# Designing an antibody Fv against a DUF1289 protein

The target is a DUF1289 domain-containing protein from Rhodobacterales: MGKLPSPCIDVCKYKRAGHCIACSMTKPQKKAFKQIKVAEQRAGFVQLVMAQQAVMGKFPAWPEVYARKCRKKGVAPPDLPEG

The starting Fv, with its heavy chain (HC) and light chain (LC) each numbered sequentially: VH: EVQLVESGGGLVQPGGSLRLSCAASGFTIGEYIMNWVRQAPGKGLEWVGEIGPKWLRGTTHYAESVKGRFTISRDDSKNSLYLQMNSLKTEDTAVYYCAREDFYIGDGRIYFSGLSPWGQGTTVTVSS VL: DIVMTQTPLSLSVTPGQPASISCKSSQSLSESEEKVSLNWVLQKPGQSPQRLIYEASNRASGVPDRFSGSGSGTDFTLKISRVEAEDVGVYYCMQDDEPNTFGQGTKLEIK

Folding the sequences together gives this model.
Amino acid sequence: MGKLPSPCIDVCKYKRAGHCIACSMTKPQKKAFKQIKVAEQRAGFVQLVMAQQAVMGKFPAWPEVYARKCRKKGVAPPDLPEG
Amino acid sequence: EVQLVESGGGLVQPGGSLRLSCAASGFTIGEYIMNWVRQAPGKGLEWVGEIGPKWLRGTTHYAESVKGRFTISRDDSKNSLYLQMNSLKTEDTAVYYCAREDFYIGDGRIYFSGLSPWGQGTTVTVSS
Amino acid sequence: DIVMTQTPLSLSVTPGQPASISCKSSQSLSESEEKVSLNWVLQKPGQSPQRLIYEASNRASGVPDRFSGSGSGTDFTLKISRVEAEDVGVYYCMQDDEPNTFGQGTKLEIK
């Protein structure tokens, strides 16, 4: 399985106590993801971010936009919530 | 036509309370980040606080100058935003505006496009 | 808290001449050239604030093309190519990268 892309979908508004209102990452988390080169570690980080979204609230468009990002890179998207 | 209309301003003594309302039309208020912004006489704009849409679980955030004294809430059935102001001080004297944090989705991207609309404002005077 | 600093705070312009307003932020507002969390707001005398420019350079619907915004990082500029009488008011920059903060405002007058 190829490397999953960043959970960031270019909203980048940090209005939930430093968390992005769309992807849920903080700025340090976004930077940390860019430094991960191993595919399994990137997938684990994406699972962490998705769990974070489940707690903090889900931007309705995030699953569709992220799945499209994965397909553009030739990577199967992870199991995503429907909305 | 999207519109915001504030009401509930008035004259109140220091230490008093007042509740402002902001009625939205032409859009569903629970789908957007909503803001309160105030302007003291002869002064600039000051952000007061925000309430998240349903997908952010209605989480609120406040400027330090009002934290603990002001509470933002939303009634989705009335499509209205509220600002409960307690322990009012003379420095809270201002015109209070509500404003929507606007965005649209196009070409699989999300575009945040600033604060629009703004309401006409409602005046709060805190004086002995 | 991201601090927004505007210069000048007051500007008096002969009709038909250009005007330029600077806004500096205490932190970068650029995620990329296309994602810049800087907005301009105009408040005309006796009116509510109105959206002017978003994402540093995009004019809101109905805003004349004599208004242009530019900048990235921490340095931003609003320009009016030919000032008209209807342009009088107070111009605010605002960041929306974090909870919103405004500059002090720049009052534009006709001389």

All structures and binding outcomes here are computed predictions, with no affinity measurements behind them.

## LC P99W

What happens when tryptophan replaces a proline in CDR-L3?

Prediction: The variant ranks far lower than its parent, the starting design, which is kept. LC Pro99 only grazes target Tyr14 and Lys15. With tryptophan, the complex cannot be modelled reliably, so contacts offer no explanation. Extra bulk or an altered loop shape may be responsible.

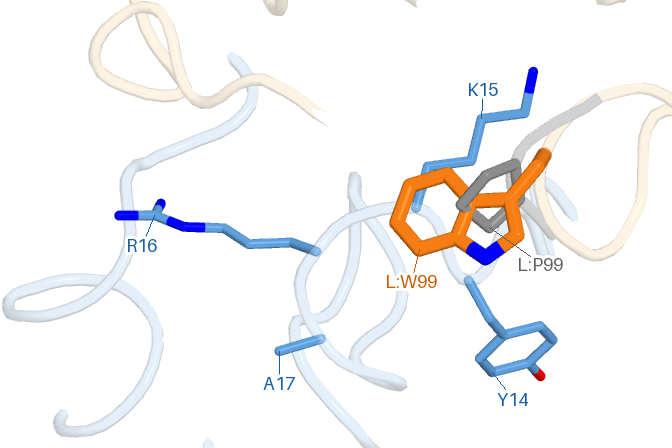
LC P99W beside target Tyr14 and Lys15, with the old side chain gray, the new one orange and target residues blue. The close-ups each come from a single predicted structure, whose polar contacts are dashed; the text goes by what most predictions agree on, which may be fewer bonds.

## HC I33Y and LC D97G

How does a tyrosine in CDR-H1 fare alongside a glycine in CDR-L3?

Prediction: The pair is predicted to bind more weakly, so the parent stays. HC Ile33 rests against target Ile21, whereas the tyrosine meets target Lys15. LC Gly97 keeps the backbone hydrogen bond to target Tyr14 but has no side chain to form the salt bridge with target Lys27. Either loss could matter.

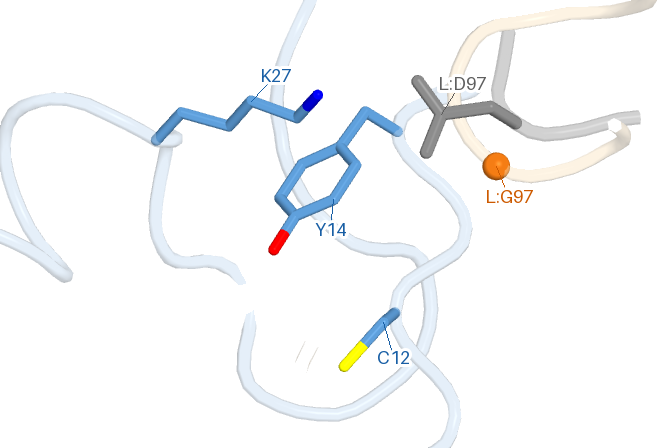
LC D97G with target Cys12, Tyr14 and Lys27.

## HC G52M and W55Y

What do methionine and tyrosine do in CDR-H2?

Prediction: This variant ranks higher and becomes the parent. HC Gly52 has no lasting contact, while methionine reaches target Lys15, whose long hydrocarbon stem suits a flexible nonpolar partner. Like the tryptophan, HC Tyr55 lies against target Lys58, Phe59 and Pro60, but it hydrogen-bonds to the target backbone at Ile21 instead of Lys58. Nearby, HC Thr59 gains a hydrogen bond to target Arg16. The two replacements' contributions cannot be separated.

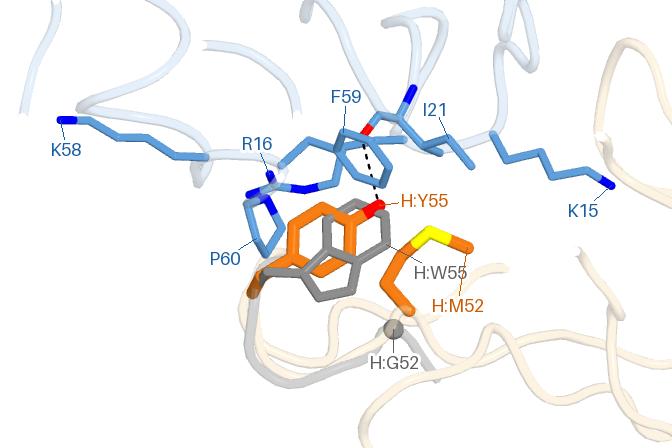
HC G52M and W55Y with target Lys15, Ile21, Lys58, Phe59 and Pro60.

## HC Y55I and LC E98M

What follows from isoleucine in CDR-H2 and methionine in CDR-L3?

Prediction: The variant is predicted to bind much more weakly and is dropped. HC Ile55 retains only target Pro60 among the tyrosine's partners, suggesting that this patch needs a broad ring. LC Met98 keeps a backbone hydrogen bond to target Lys15 and touches target Tyr14, but loses the glutamate's salt bridge to target Lys27.

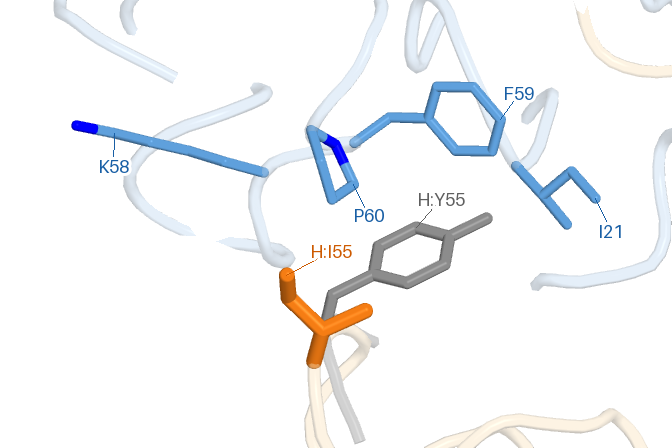
HC Y55I with target Ile21, Lys58, Phe59 and Pro60.

## HC R57N, LC E33P and LC D97E

Where do these replacements in CDR-H2, CDR-L1 and CDR-L3 leave the design?

Prediction: It ranks about level, and the parent is kept. HC Asn57 gives up the arginine's hydrogen bonds to the backbone of target Ala54 and Val55, but also removes a positive charge near target Arg16, perhaps an even trade. LC position 33 has no steady contact either way. LC Glu97 preserves the bonds to target Tyr14 and Lys27.

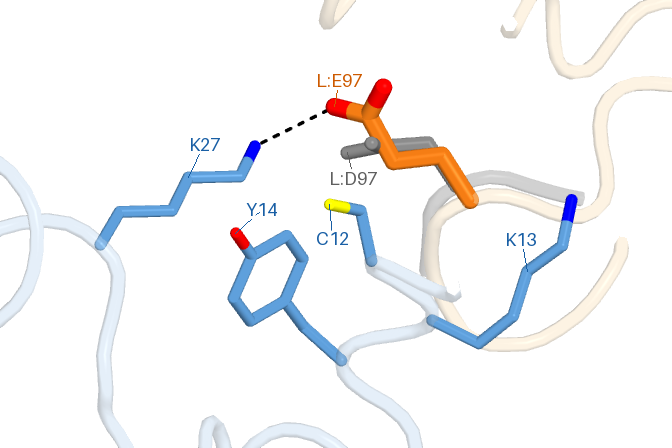
LC D97E with target Tyr14 and Lys27.

## LC D96S

How does serine compare with aspartate at this CDR-L3 position?

Prediction: Serine ranks far lower and is not kept. LC Asp96 forms a salt bridge with target Lys13. Serine still hydrogen-bonds to that lysine but cannot balance its charge, and some HC contacts with target Ile21 and Lys58 also disappear. As the only replacement here, it suggests that Lys13 needs a negative partner at this spot.

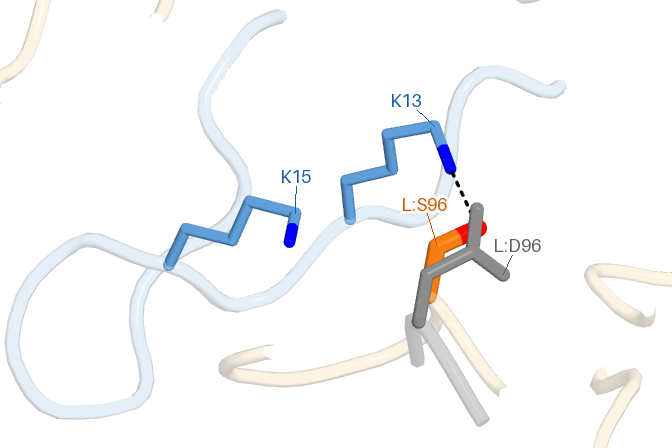
LC D96S with target Lys13 and Lys15.

## HC D107G, LC E31G and LC D97Y

What if acidic residues in CDR-H3, CDR-L1 and CDR-L3 all turn neutral?

Prediction: The variant is predicted to bind more tightly, and all three replacements carry forward. LC Tyr97 keeps the backbone bond to target Tyr14 and lays its ring against target Tyr14 and Lys27, exchanging a salt bridge for packing. LC Gly31 swaps a salt bridge with target Lys30 for a backbone hydrogen bond. The backbone of HC Gly107 bonds to target Arg68, which the aspartate only brushes. Glycine's flexibility may help both loops settle, though no single replacement can be credited.

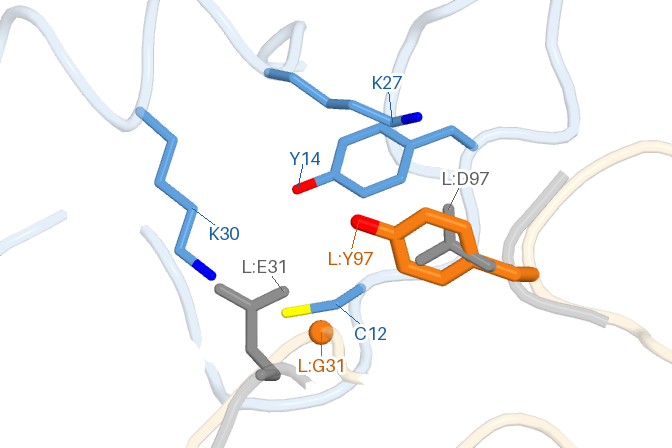
LC D97Y and E31G with target Cys12, Tyr14, Lys27 and Lys30.

## HC G107A, HC G108Q and LC Y97N

What comes of giving two CDR-H3 glycines side chains while placing asparagine in CDR-L3?

Prediction: The result ranks far lower, leaving the parent in place. HC Ala107 keeps the backbone bond to target Arg68, and HC Gln108 reaches target Lys69 and Lys72. LC Asn97, however, loses both the ring's packing and the backbone bond to target Tyr14. That is a plausible cause, as is a stiffer CDR-H3.

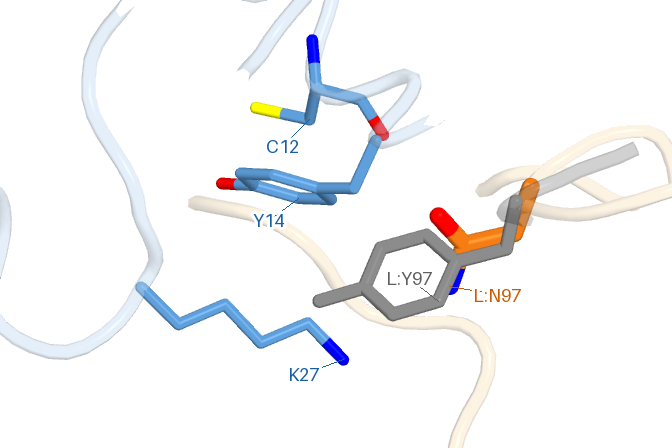
LC Y97N with target Cys12, Tyr14 and Lys27.

## HC L56F and F112Y

How does the design respond to phenylalanine in CDR-H2 and tyrosine in CDR-H3?

Prediction: Computed binding is essentially unchanged, and neither is adopted. HC Phe56 extends the leucine's packing to target Phe59 but lacks its backbone bond to target Arg16. HC Tyr112 covers target Val11, Lys13 and Ile21 just as phenylalanine does, so its hydroxyl appears to add little.

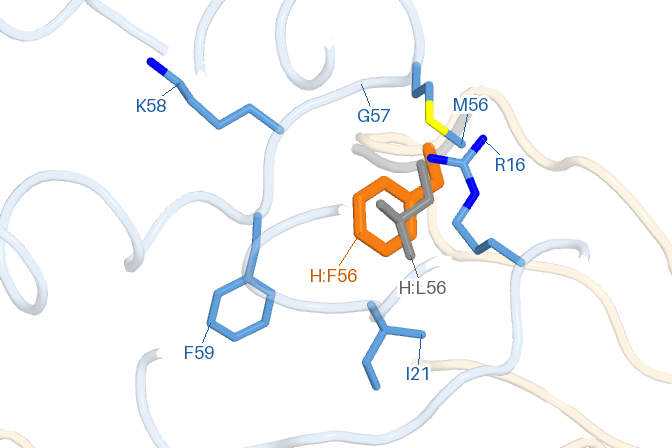
HC L56F with target Arg16, Ile21, Gly57, Lys58 and Phe59.

## HC E50W, HC F103W and LC Y97T

What is the effect of tryptophans in CDR-H2 and CDR-H3, with threonine in CDR-L3?

Prediction: This combination is predicted to bind more weakly and is set aside. HC Trp50 leans on target Lys15 but removes a negative charge near it, while HC Trp103 loses touch with target Phe59. LC Thr97 holds the backbone bond to target Tyr14, yet seems too short to reproduce the tyrosine's packing.

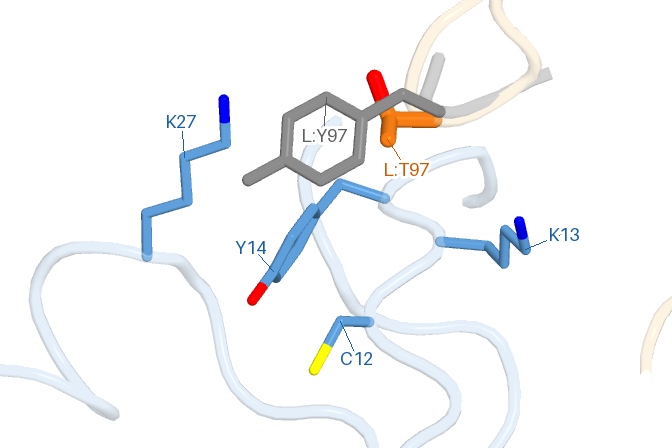
LC Y97T with target Tyr14 and Lys27.

## LC S32Y and Y97D

What happens when CDR-L1 takes a tyrosine and CDR-L3 returns to its original aspartate?

Prediction: The variant ranks far lower, so the parent stands. In the parent, LC Ser32 hydrogen-bonds to target Asp10, and LC Tyr97 sits against target Tyr14 and Lys27. The variant has no dependable modelled placement on the target, so the drop cannot be traced to particular contacts.

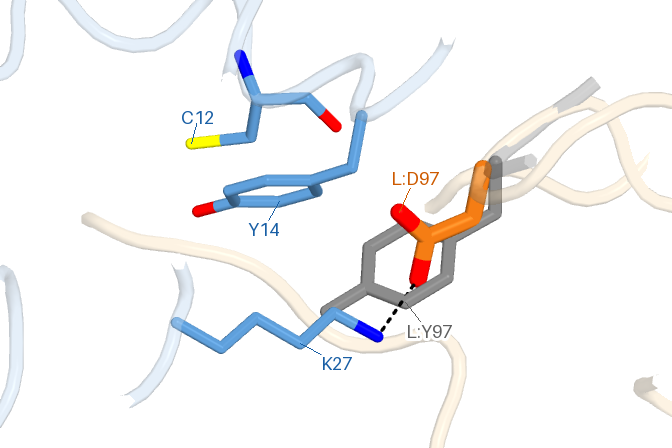
LC Y97D with target Cys12, Tyr14 and Lys27.

## HC R57E, LC S32Y and LC S37R

How does the same CDR-L1 tyrosine do with an arginine in its loop and a charge reversal in CDR-H2?

Prediction: The ranking hardly moves, and the parent is retained. HC Glu57 loses the bonds to target Ala54 and Val55. LC Tyr32 spreads over target Ser6, Cys8 and Lys30. LC Arg37 bonds to the backbone of target Val11 but brings positive charge close to target Lys13. Gains and losses may cancel. The tolerance of S32Y here hints that Y97D is the problem in the previous variant.

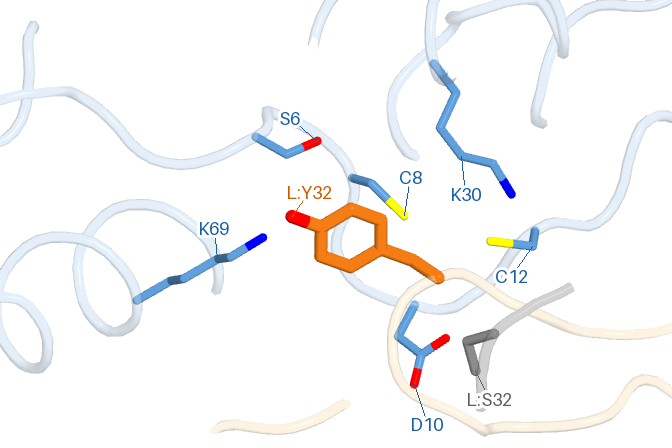
LC S32Y with target Ser6, Cys8, Asp10 and Lys30.

## HC F103W

What does this CDR-H3 tryptophan do by itself?

Prediction: The variant is predicted to bind about as tightly as the parent, which stays. Either aromatic ring can rest against target Phe59. The earlier decline involving F103W therefore more likely reflects HC E50W, LC Y97T or the combination.

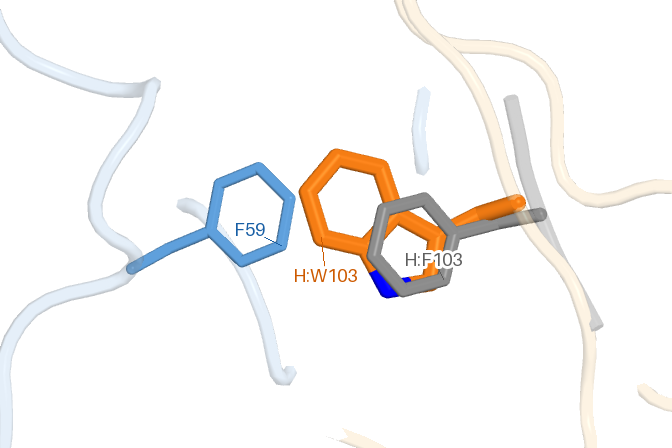
HC F103W with target Phe59.

## LC V36T

What results from exchanging valine for threonine in CDR-L1?

Prediction: The two rank about equally, and valine remains. Neither residue engages the target consistently, and their similar branched shapes probably leave the loop undisturbed.

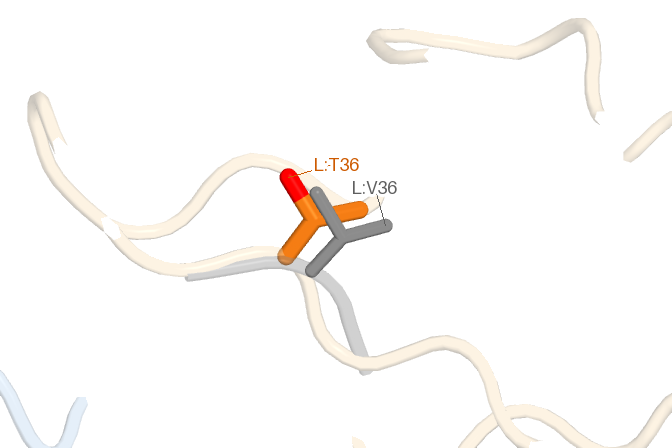
LC V36T, with no target residue near enough to be drawn.

## HC G107P, HC F112L and LC E98R

How do proline and leucine in CDR-H3 combine with arginine in CDR-L3?

Prediction: Together they rank lower and are discarded. HC Pro107 loses the backbone bond to target Arg68. HC Leu112 still meets target Lys13 but leaves Val11 and Ile21, the target's nonpolar partners for the phenylalanine ring. LC Arg98 keeps the backbone bond to target Lys15 but cannot form a salt bridge with target Lys27. Any of these could contribute.

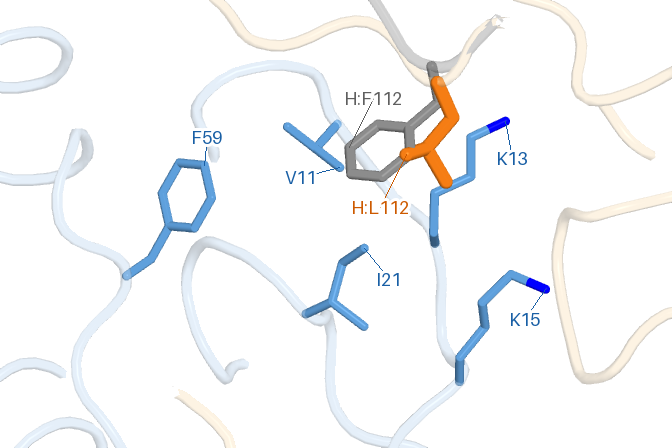
HC F112L with target Val11, Lys13 and Ile21.

## HC L56W and LC Y97I

What about tryptophan in CDR-H2 paired with isoleucine in CDR-L3?

Prediction: This pair is predicted to bind far more weakly, and the parent is kept. LC Ile97 preserves the backbone bond to target Tyr14 without the tyrosine's packing, so hydrophobicity alone seems insufficient. HC Trp56 contacts target Ile21 and Phe59, while HC Ile33 loses the former and HC Tyr55 the latter. The large ring may be displacing its neighbors.

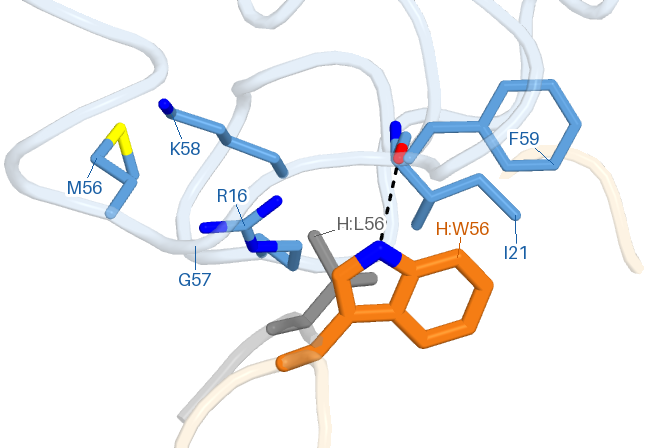
HC L56W with target Arg16, Ile21 and Phe59.

## LC K35S

What changes when a CDR-L1 lysine becomes serine?

Prediction: The variant ranks higher and takes over as the parent. LC Lys35 already touches target Asp10 and bonds to its backbone. Serine keeps those contacts and adds hydrogen bonds to Asp10 through its hydroxyl and its own backbone, and the backbones of LC Ser32 and Glu34 join in. Although lysine might seem the natural partner for an aspartate, the small polar residue apparently lets the loop close around it.

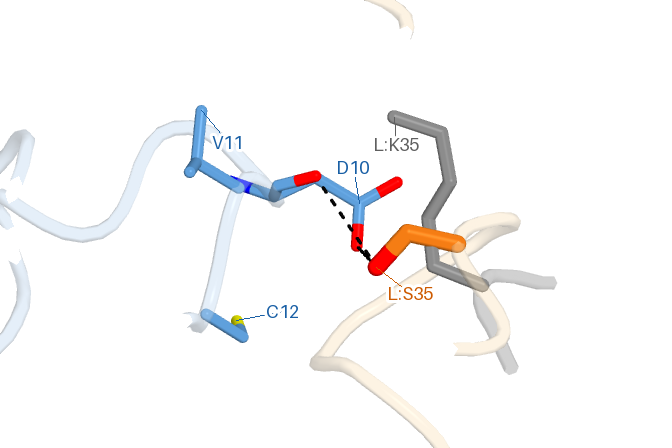
LC K35S with target Asp10, Val11 and Cys12.

## The resulting design

The best design carries HC G52M, W55Y and D107G with LC E31G, K35S and D97Y. It ranks far higher than the start, and its interface is modelled with confidence.

Its sequence: VH: EVQLVESGGGLVQPGGSLRLSCAASGFTIGEYIMNWVRQAPGKGLEWVGEIMPKYLRGTTHYAESVKGRFTISRDDSKNSLYLQMNSLKTEDTAVYYCAREDFYIGGGRIYFSGLSPWGQGTTVTVSS VL: DIVMTQTPLSLSVTPGQPASISCKSSQSLSGSEESVSLNWVLQKPGQSPQRLIYEASNRASGVPDRFSGSGSGTDFTLKISRVEAEDVGVYYCMQDYEPNTFGQGTKLEIK

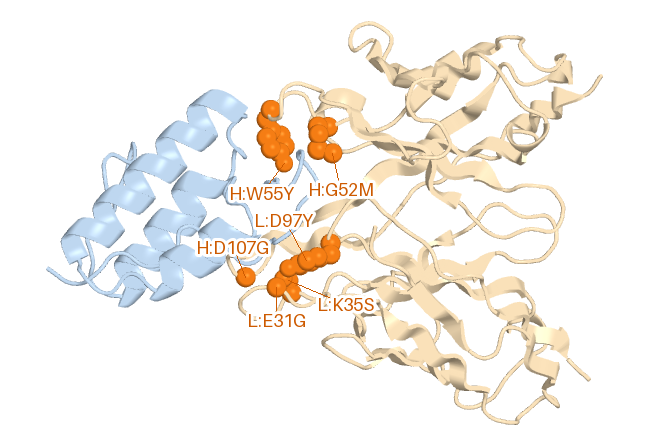
The whole final complex, with the target pale blue, the binder pale orange and side chains that differ from the start as orange spheres.

## What this target wants from a binder

The predictions favor acidic partners for the target's central lysines. The clearest case is LC Asp96 against target Lys13. In the final model, HC Glu50 and Glu101 also pair with target Lys15, and LC Glu98 with target Lys27.

They also favor aromatic rings at HC 55 against target Lys58 to Pro60, at HC 112 against target Val11, Lys13 and Ile21, and at LC 97 against target Tyr14 and Lys27. Methionine at HC 52 and glycines at HC 107 and LC 31 accompany gains. All these preferences are inferred from combined replacements, whereas the benefit of serine at LC 35, hydrogen-bonding to target Asp10, appears on its own.

The predictions argue against neutralizing LC Asp96 or putting tryptophan at LC 99 and, less directly, against shrinking those rings or losing the charge of LC Glu98. Enlarging HC 56 or 103 brings no predicted gain in the variants tried.